User: The target is a CobQ/CobB/MinD/ParA nucleotide binding domain-containing protein from Cyanophyceae, possibly just one domain of it.

Target sequence: MPVIGFINQKGGCGKSTAAVHYICWLKQQGRKVFLVDSDAQRTSSQWVESLQRDIPYKAIPEPDQILEELPKLMEMYEWVVVDAPAALSEATRAVVLWCDLAVIPCQPTGVDLSSASDTVRLVRQAQAIRKGQPKALMFISRAIQGTRLKGEAVQFLQQIPDVTPVPQVIHQRQIVADAYGQASSVFDLSGKAAKEASEEYDSLFKVMESAL

Starting minibinder: HRKEEREEEEEMLKKRIRRQMRYLMAFLKMEVRAMREIKEKEEEEEEDDDDDDDDEEEVEERKEDYKEMLKLIKKILEKLQATLKELKEELKQ

This is the structural model for those sequences.
């Protein structure tokens, strides 16, 4: 009964998009999933509601409430997915103190890669007081097609101790923005762009599943 | 039937108490480890070596992060203890 925390160091890195797509991916497998939306913008809960698939969710911005509710939700659901705040906060600390897996998107820019160290430090500190929990995965998000930056970024992730780098990058694609506007996920759309995006997320989620 | 329902309610309540105790023990262990990490960082600050100012700033930053985690852990411990007390009182009725 895992708790999955989607965590980032700053907004705009595709955290909520990945969280929503993971929920859809789990739901397609018939899993009983609950979303905890701790982000002030409430993108993930609004997106999930728009899908009209009876995916239960609760907006919980307060760190005390997150830690109070997560144990209760784990008794009722097979999977609990937490969409943490857009910036590192007390609520982020609450998530890493209880989650089984931390999933950390990072854009392939030097500023975002150096900012990732604050997120990794927080996760490693939780690991120190939790006997190695949570496990941590890091992936490159919003990569631009045809650049060498994504390859260099993946190599950088491989150098970070105690964090598993995901080799599949998630590219920046208009179809993902279109999915949100159509109250859909990329798994629900047709065409080459939707298929490529779906394959990228499927690869990411399979790595996440093997880490549990 | 009323007797059977009461016994089921008591068993559910006992199950909640056991789960609450497990959560309490988990956070108590985290509290001990967080305090140990803070103590170790304080000892690193006291070491007489030739480390530069960047090392000292990094040690202080890590110590502060553990202190923030400890504050949150203590808040949760208080809530778990209060909930456990309420559940035990409910079981007596």
């Amino acid at each position: 009964m895992p708790v999955i925390g989607f965590i980032n160091q700053k907004g705009g890195c595709g955290k909520s998009t990945a969280a929503v797509h993971y929920i859809c991916w789990l739901k397609q497998q018939g899993r009983k999933v609950f979303l905890v939306d701790s982000d002030a913008q409430r993108t993930s809960s609004q997106w999930v509601e728009s899908l009209q698939r009876d995916i239960p969710y609760k907006a919980i911005p307060e760190p005390d409430q997150i830690l109070e509710e997560l144990p209760k939700l784990m008794e009722m659901y097979e999977w609990v997915v937490v969409d943490a705040p857009a910036a590192l906060s007390e609520a982020t600390r609450a998530v890493v103190l209880w989650c089984d897996l931390a999933v950390i998107p990072c854009q392939p820019t030097g500023v975002d890669l150096s900012s990732a160290s604050d997120t990794v430090r927080l996760v490693r500190q939780a690991q120190a007081i939790r006997k190695g929990q949570p496990k941590a995965l890091m992936f490159i998000s919003r990569a631009i097609q045809g650049t060498r930056l994504k390859g260099e970024a993946v190599q950088f992730l491989q150098q970070i101790p105690d964090v598993t780098p995901v080799p599949q990058v998630i590219h920046q694609r208009q179809i993902v923005a279109d999915a949100y506007g159509q109250a859909s996920s990329v798994f629900d759309l047709s065409g080459k762009a939707a298929k490529e995006a779906s394959e990228e997320y499927d690869s990411l989620f399979k790595v996440m599943e093997s880490a549990l | 039937h009323r007797k059977e329902e009461r016994e089921e309610e008591e068993e559910m309540l006992k199950k909640r108490i056991r789960r609450q105790m497990r959560y309490l023990m988990a956070f108590l262990k985290m509290e001990v480890r967080a305090m140990r990490e803070i103590k170790e960082k304080e000892e690193e600050e006291e070491e007489d070596d030739d480390d530069d100012d960047d090392d000292e700033e990094e040690v202080e930053e890590r110590k502060e992060d553990y202190k923030e985690m400890l504050k949150l852990i203590k808040k949760i411990l208080e809530k778990l203890q209060a909930t456990l007390k309420e559940l035990k009182e409910e079981l007596k009725q």

Nothing here has been made or tested, so all structures and binding effects are predictions.

The first round is A34K/K79Y. Binder A34 touches the target's I129, while K79 lies against target D64 and forms a salt bridge with target E68. Identify the impact on binding strength.

Model: Predicted binding strength drops sharply, with no reliable bound structure. Lysine may crowd I129, and tyrosine cannot keep the salt bridge, but either could be responsible. The starting design remains the current lead.

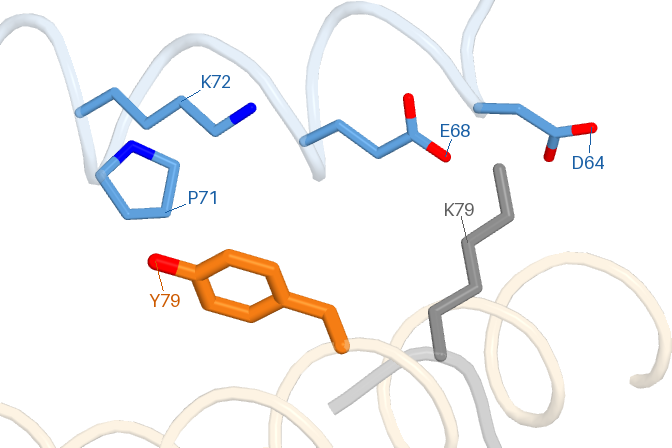
K79Y is shown near target D64 and E68, with the old side chain gray, the new one orange and target residues blue. Here and below, any dashes link polar atoms that lie close in one sampled model; a bond that most other predictions lack is treated as absent in the text.

User: Binder L72 rests against target P63, L67, R93 and A94. I'm worried L72K might wreck binding. Should I be?

Model: Yes, binding is predicted to worsen greatly, and the mutation is dropped. Lysine probably puts a charge into a snug, largely nonpolar site, where shedding water is costly.

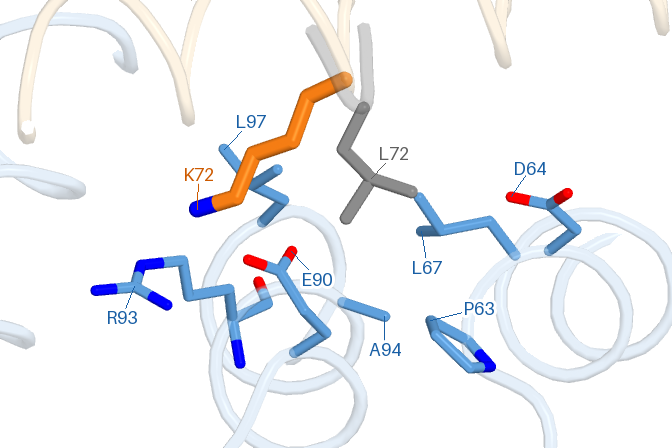
L72K is overlaid on the earlier pose near target P63, L67, R93 and A94.

User: Binder F27 contacts target L67 and W98, and A34 meets target I129. What does F27M/A34M do to affinity?

Model: It lowers predicted affinity steeply, so the current lead stays. Losing a flat ring against W98 could hurt, as could extra bulk beside I129.

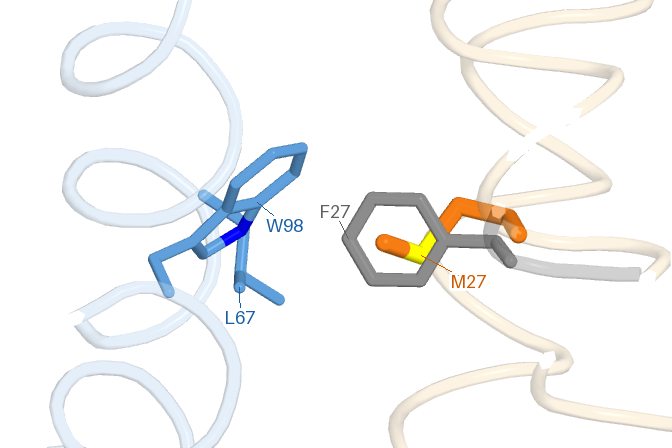
F27M is shown with target L67 and W98.

User: Binder E61 forms a salt bridge with target R121, and I73 touches target L97. Identify the impact of E61Y/I73F.

Model: Computed binding strength falls a long way, and both are discarded. Tyrosine gives up the charge pair, and phenylalanine may be too large beside L97. This round cannot separate those effects.

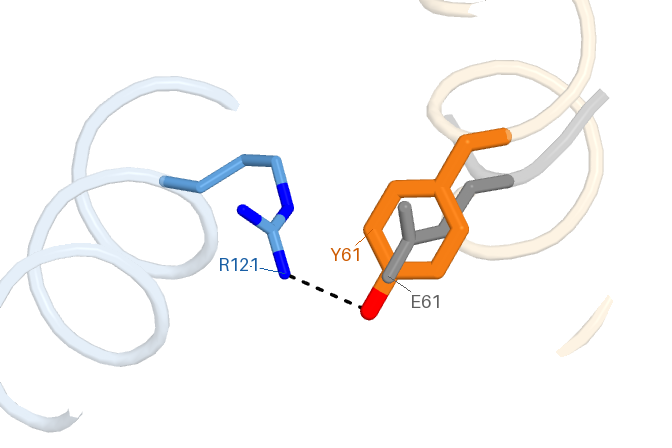
E61Y is shown with target R121.

User: Binder M69 nestles among target L122, Q125, A126 and I129. Should I worry about M69H?

Model: Yes, predicted binding is far weaker, so methionine stays. This mostly hydrophobic pocket likely prefers a nonpolar chain to a rigid, polar ring.

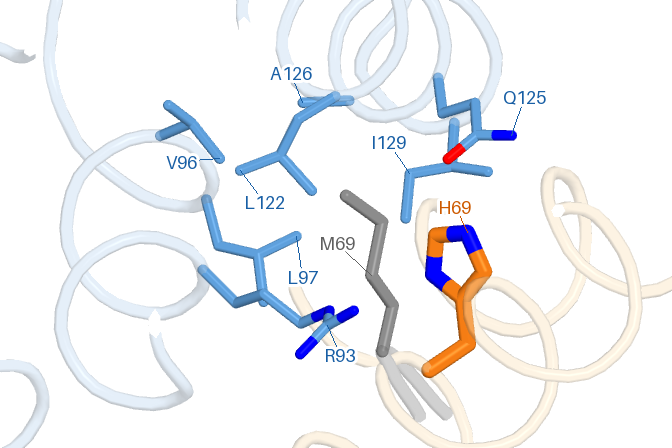
M69H is overlaid on the earlier pose near target L122, Q125, A126 and I129.

User: Binder E68 leans on target R93, close to the like charge of target E90, and I73 contacts target L97. What does E68Y/I73F do to affinity?

Model: It greatly lowers modelled affinity and is set aside. Removing the possible repulsion is not enough. I73F has now appeared in two poor variants, which casts suspicion on its bulk without isolating it.

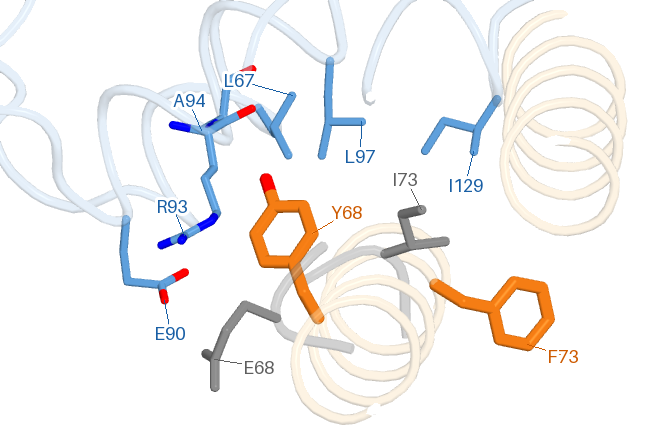
E68Y/I73F is overlaid on the earlier pose near target E90, R93 and L97.

User: Binder E61 pairs with target R121, E68 touches target R93, and M69 occupies the pocket by target L122 and I129. Identify the impact of E61Q/E68M/M69L.

Model: Predicted binding strength decreases markedly, and the current lead is unchanged. Two negative charges disappear beside the target's arginines, which may matter, but no single mutation can be blamed.

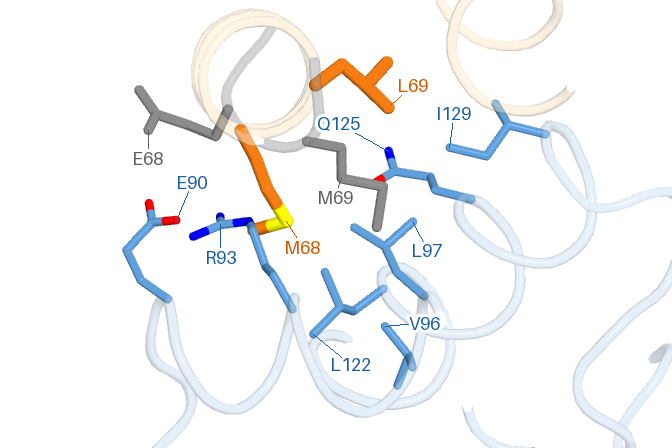
M69L and E68M are overlaid on the earlier pose near target R93, L97 and L122.

User: Binder L72 sits by target L67 and A94, and K75 touches target D64. Could L72K/K75R wreck binding?

Model: Yes, binding is expected to suffer badly, so neither is kept. L72K is about as damaging alone, so this says little about K75R.

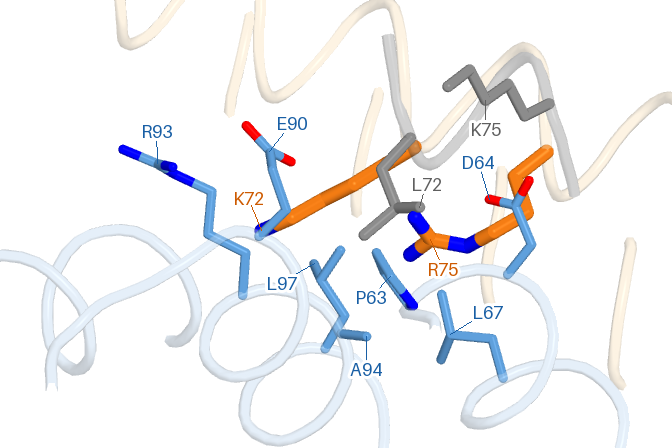
L72K/K75R is overlaid on the earlier pose near target D64, L67 and A94.

User: Binder E68 and L72 both contact target R93, with L72 also reaching target L67. What does E68D/L72K do to affinity?

Model: It cuts predicted affinity heavily and is rejected. Shortening the nearby acidic side chain does not make up for what is probably a buried lysine.

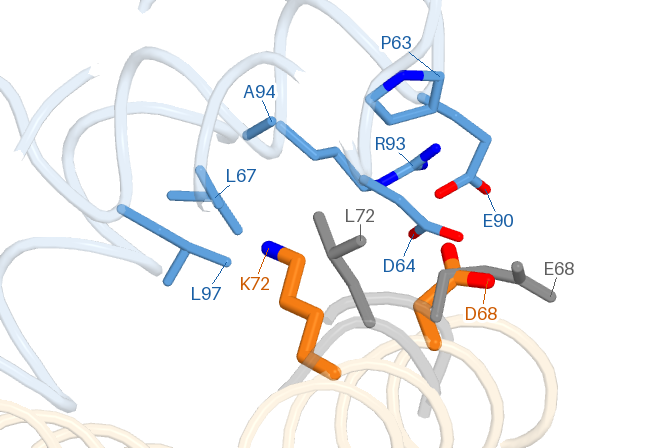
E68D/L72K is overlaid on the earlier pose near target L67, E90 and R93.

User: Binder K79 touches target D64 and forms a salt bridge with target E68. Identify the impact of K79R.

Model: Predicted binding strength increases, making this the current lead. R79 lies against target L67 and E68, without the salt bridge. Binder L72 gains contact with target E90, and K75 forms a salt bridge with it. Meanwhile, binder Y23 loses its hydrogen bond to the target's P71 backbone, F27 leaves L67 and M30 leaves W98. Arginine's broader tip may favor a slightly different seating, though these mixed changes do not clearly explain the gain.

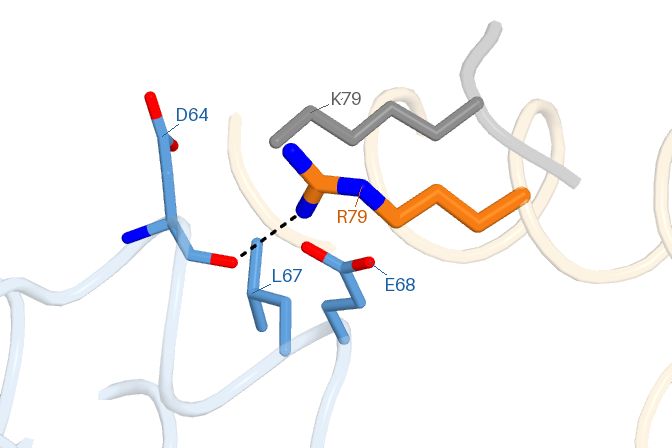
K79R is shown with target D64, L67 and E68.

User: Binder K3 makes no lasting target contact, and Y23 now rests on target M74 and W98. Should I be worried about K3P/Y23W?

Model: No, it is predicted to enhance binding and becomes the current lead. W23 covers target P71, M74, E75 and W98, while P3 makes no steady contact. Binder M30 gains target L97 and D65 gains a hydrogen bond to target Q125, though R79 loses target E68. The larger ring plausibly covers this largely nonpolar patch better, but a contribution from proline cannot be excluded.

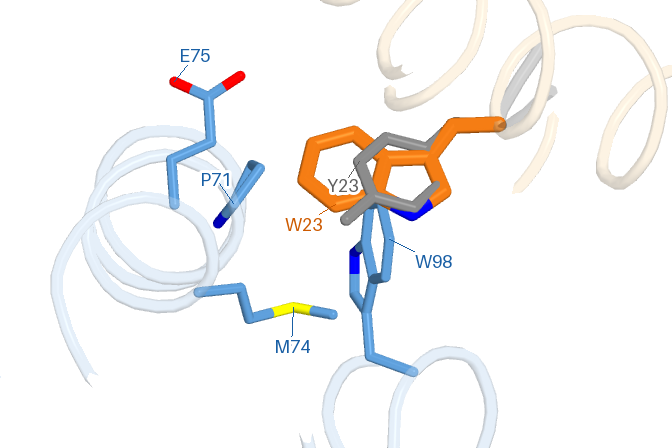
Y23W is shown with target P71, M74, E75 and W98.

User: Binder F27 touches target L97 and W98, M30 touches target L97 and R130, and Y66 touches target Q125 and I129. What does F27W/M30S/Y66W do to affinity?

Model: It lowers computed affinity drastically, and none is carried forward. Serine likely leaves a gap over L97, while either tryptophan could be too bulky.

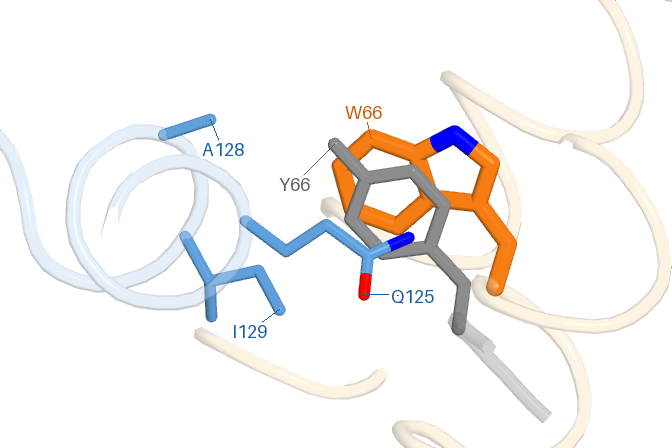
Y66W is shown with target Q125, A128 and I129.

User: Binder L72 now contacts target E90, R93, A94 and L97. Identify the impact of L72R.

Model: Predicted binding strength plunges, so leucine stays. Although E90 offers a possible partner, arginine probably faces the same burial cost as lysine, with the positive R93 close by.

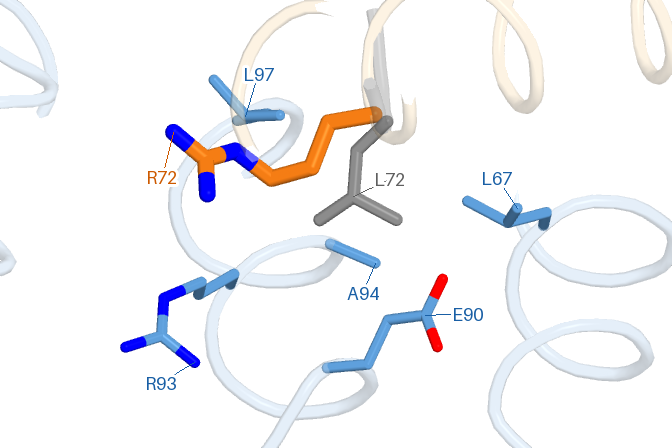
L72R is overlaid on the earlier pose near target E90, R93, A94 and L97.

User: Binder R33 hydrogen bonds to the target's I129 backbone and lies against I129 and the like-charged K131. Binder K75 forms salt bridges with target D64 and E90 and touches L67. Might R33D/K75Y wreck binding?

Model: Yes, modelled binding is much worse, and the pair is dropped. Tyrosine cannot keep either salt bridge, and a short, charged aspartate may cover I129 poorly.

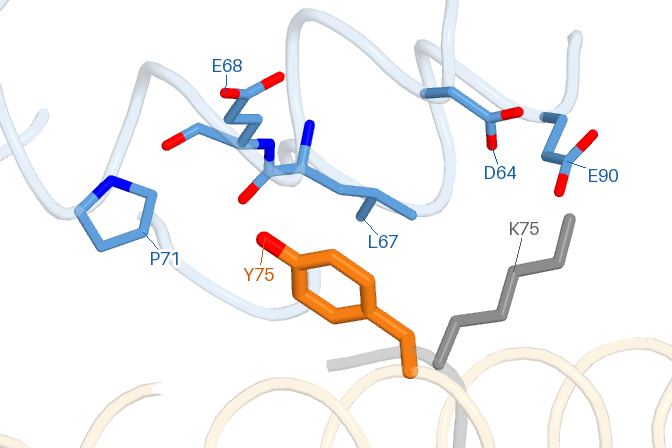
K75Y is overlaid on the earlier pose near target D64, L67 and E90.

User: Binder R33 still contacts target I129 and K131, D65 hydrogen bonds to target Q125, and M69 touches target L122, Q125, A126 and I129. What does R33I/D65E/M69L do to affinity?

Model: It raises predicted affinity, and all three enter the current lead. I33 loses the backbone hydrogen bond but keeps contact with I129 and K131, without the charge repulsion. The longer E65 retains the bond to Q125 and adds a salt bridge with target R121. L69 nestles against target R93, L97, L122 and I129. Binder M30 also reaches I129, while binder R62 comes up against R121 despite their matching charges.

Each mutation could help, but none is isolated. M69L also appears in the much weaker E61Q/E68M/M69L, so leucine is tolerated in at least this setting.

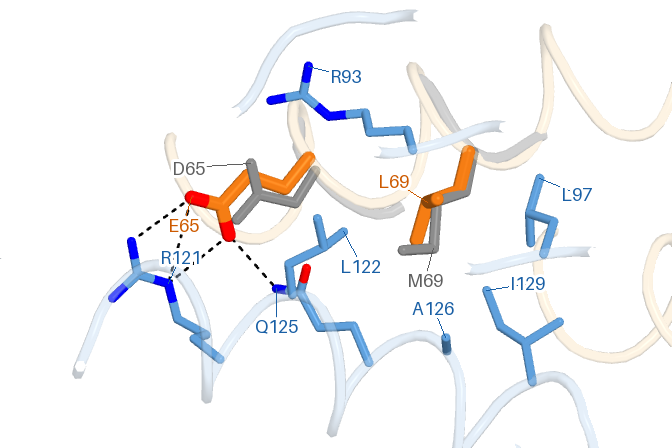
M69L and D65E are shown with target L97, R121, L122, Q125 and I129.

User: Binder R16 forms a salt bridge with target E75, F27 rests on target W98, and E68 only grazes target R93. Identify the impact of R16H/F27I/E68Y.

Model: Expected binding strength decreases severely, so the current lead stands. Histidine is mostly neutral and likely forfeits the salt bridge, while isoleucine removes the ring against W98. Tyrosine's part is unclear.

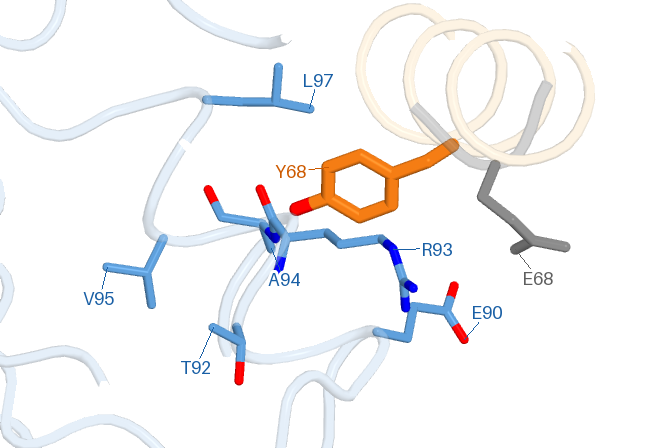
E68Y is overlaid on the earlier pose near target E90, R93 and A94.

User: Binder Q20 hydrogen bonds to target E75, and L72 touches target E90, R93 and L97. Should Q20K/L72D worry me?

Model: Yes, binding is predicted to weaken greatly, and neither is kept. Aspartate likely strips away hydrophobic contact and sets a negative charge beside E90. Q20K cannot be judged separately.

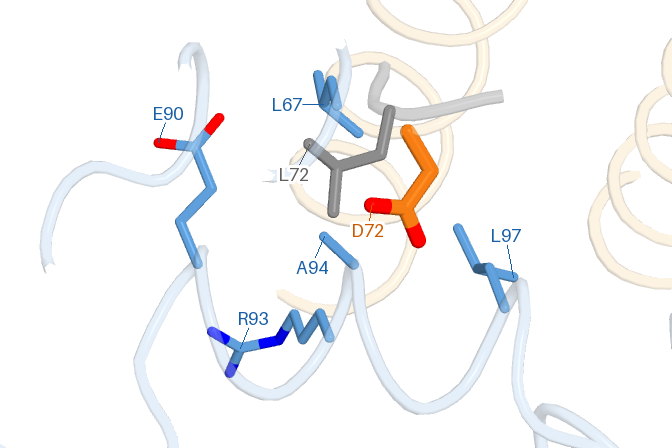
L72D is overlaid on the earlier pose near target E90, R93 and L97.

User: Which design is best overall?

Model: The one carrying K3P/Y23W/R33I/D65E/M69L/K79R. It has a confidently modelled interface and is predicted to bind far better than the starting design.

Final sequence: HRPEEREEEEEMLKKRIRRQMRWLMAFLKMEVIAMREIKEKEEEEEEDDDDDDDDEEEVEERKEEYKELLKLIKKILERLQATLKELKEELKQ

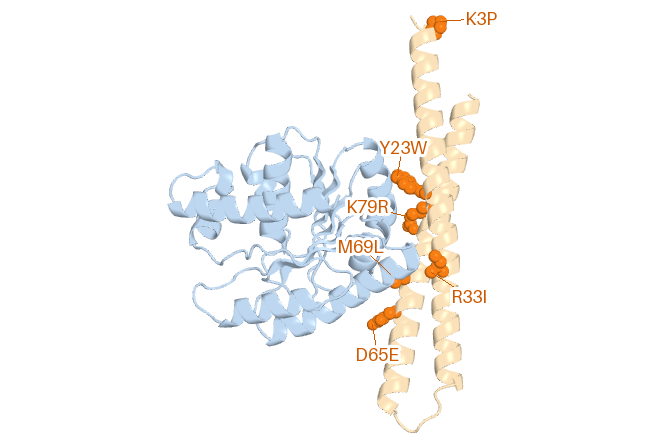
The final complex shows the target in pale blue, the binder in pale orange and side chains that differ from the start as orange spheres.

User: What does this target want from a binder?

Model: The predictions favor two helices covering the target's hydrophobic surface around L67, W98, L97, L122 and I129. On the first, the binder's W23 and F27 set aromatic rings against W98, with M30, I33 and A34 covering I129. On the second, L69, L72, I73 and I76 supply medium-sized nonpolar chains, and Y66 adds contact with I129.

Around the edge, the favored design matches charges and hydrogen bonds: binder R16 and Q20 with target E75, E65 with target R121 and Q125, and K75 with target D64 and E90. Arginine is preferred to lysine at binder position 79, beside target L67.

The clearest things to avoid are a charge at binder position 72 and histidine at 69. Replacing F27, enlarging A34 or I73, shrinking M30 and removing edge salt bridges also look risky, though that evidence comes only from combined mutations.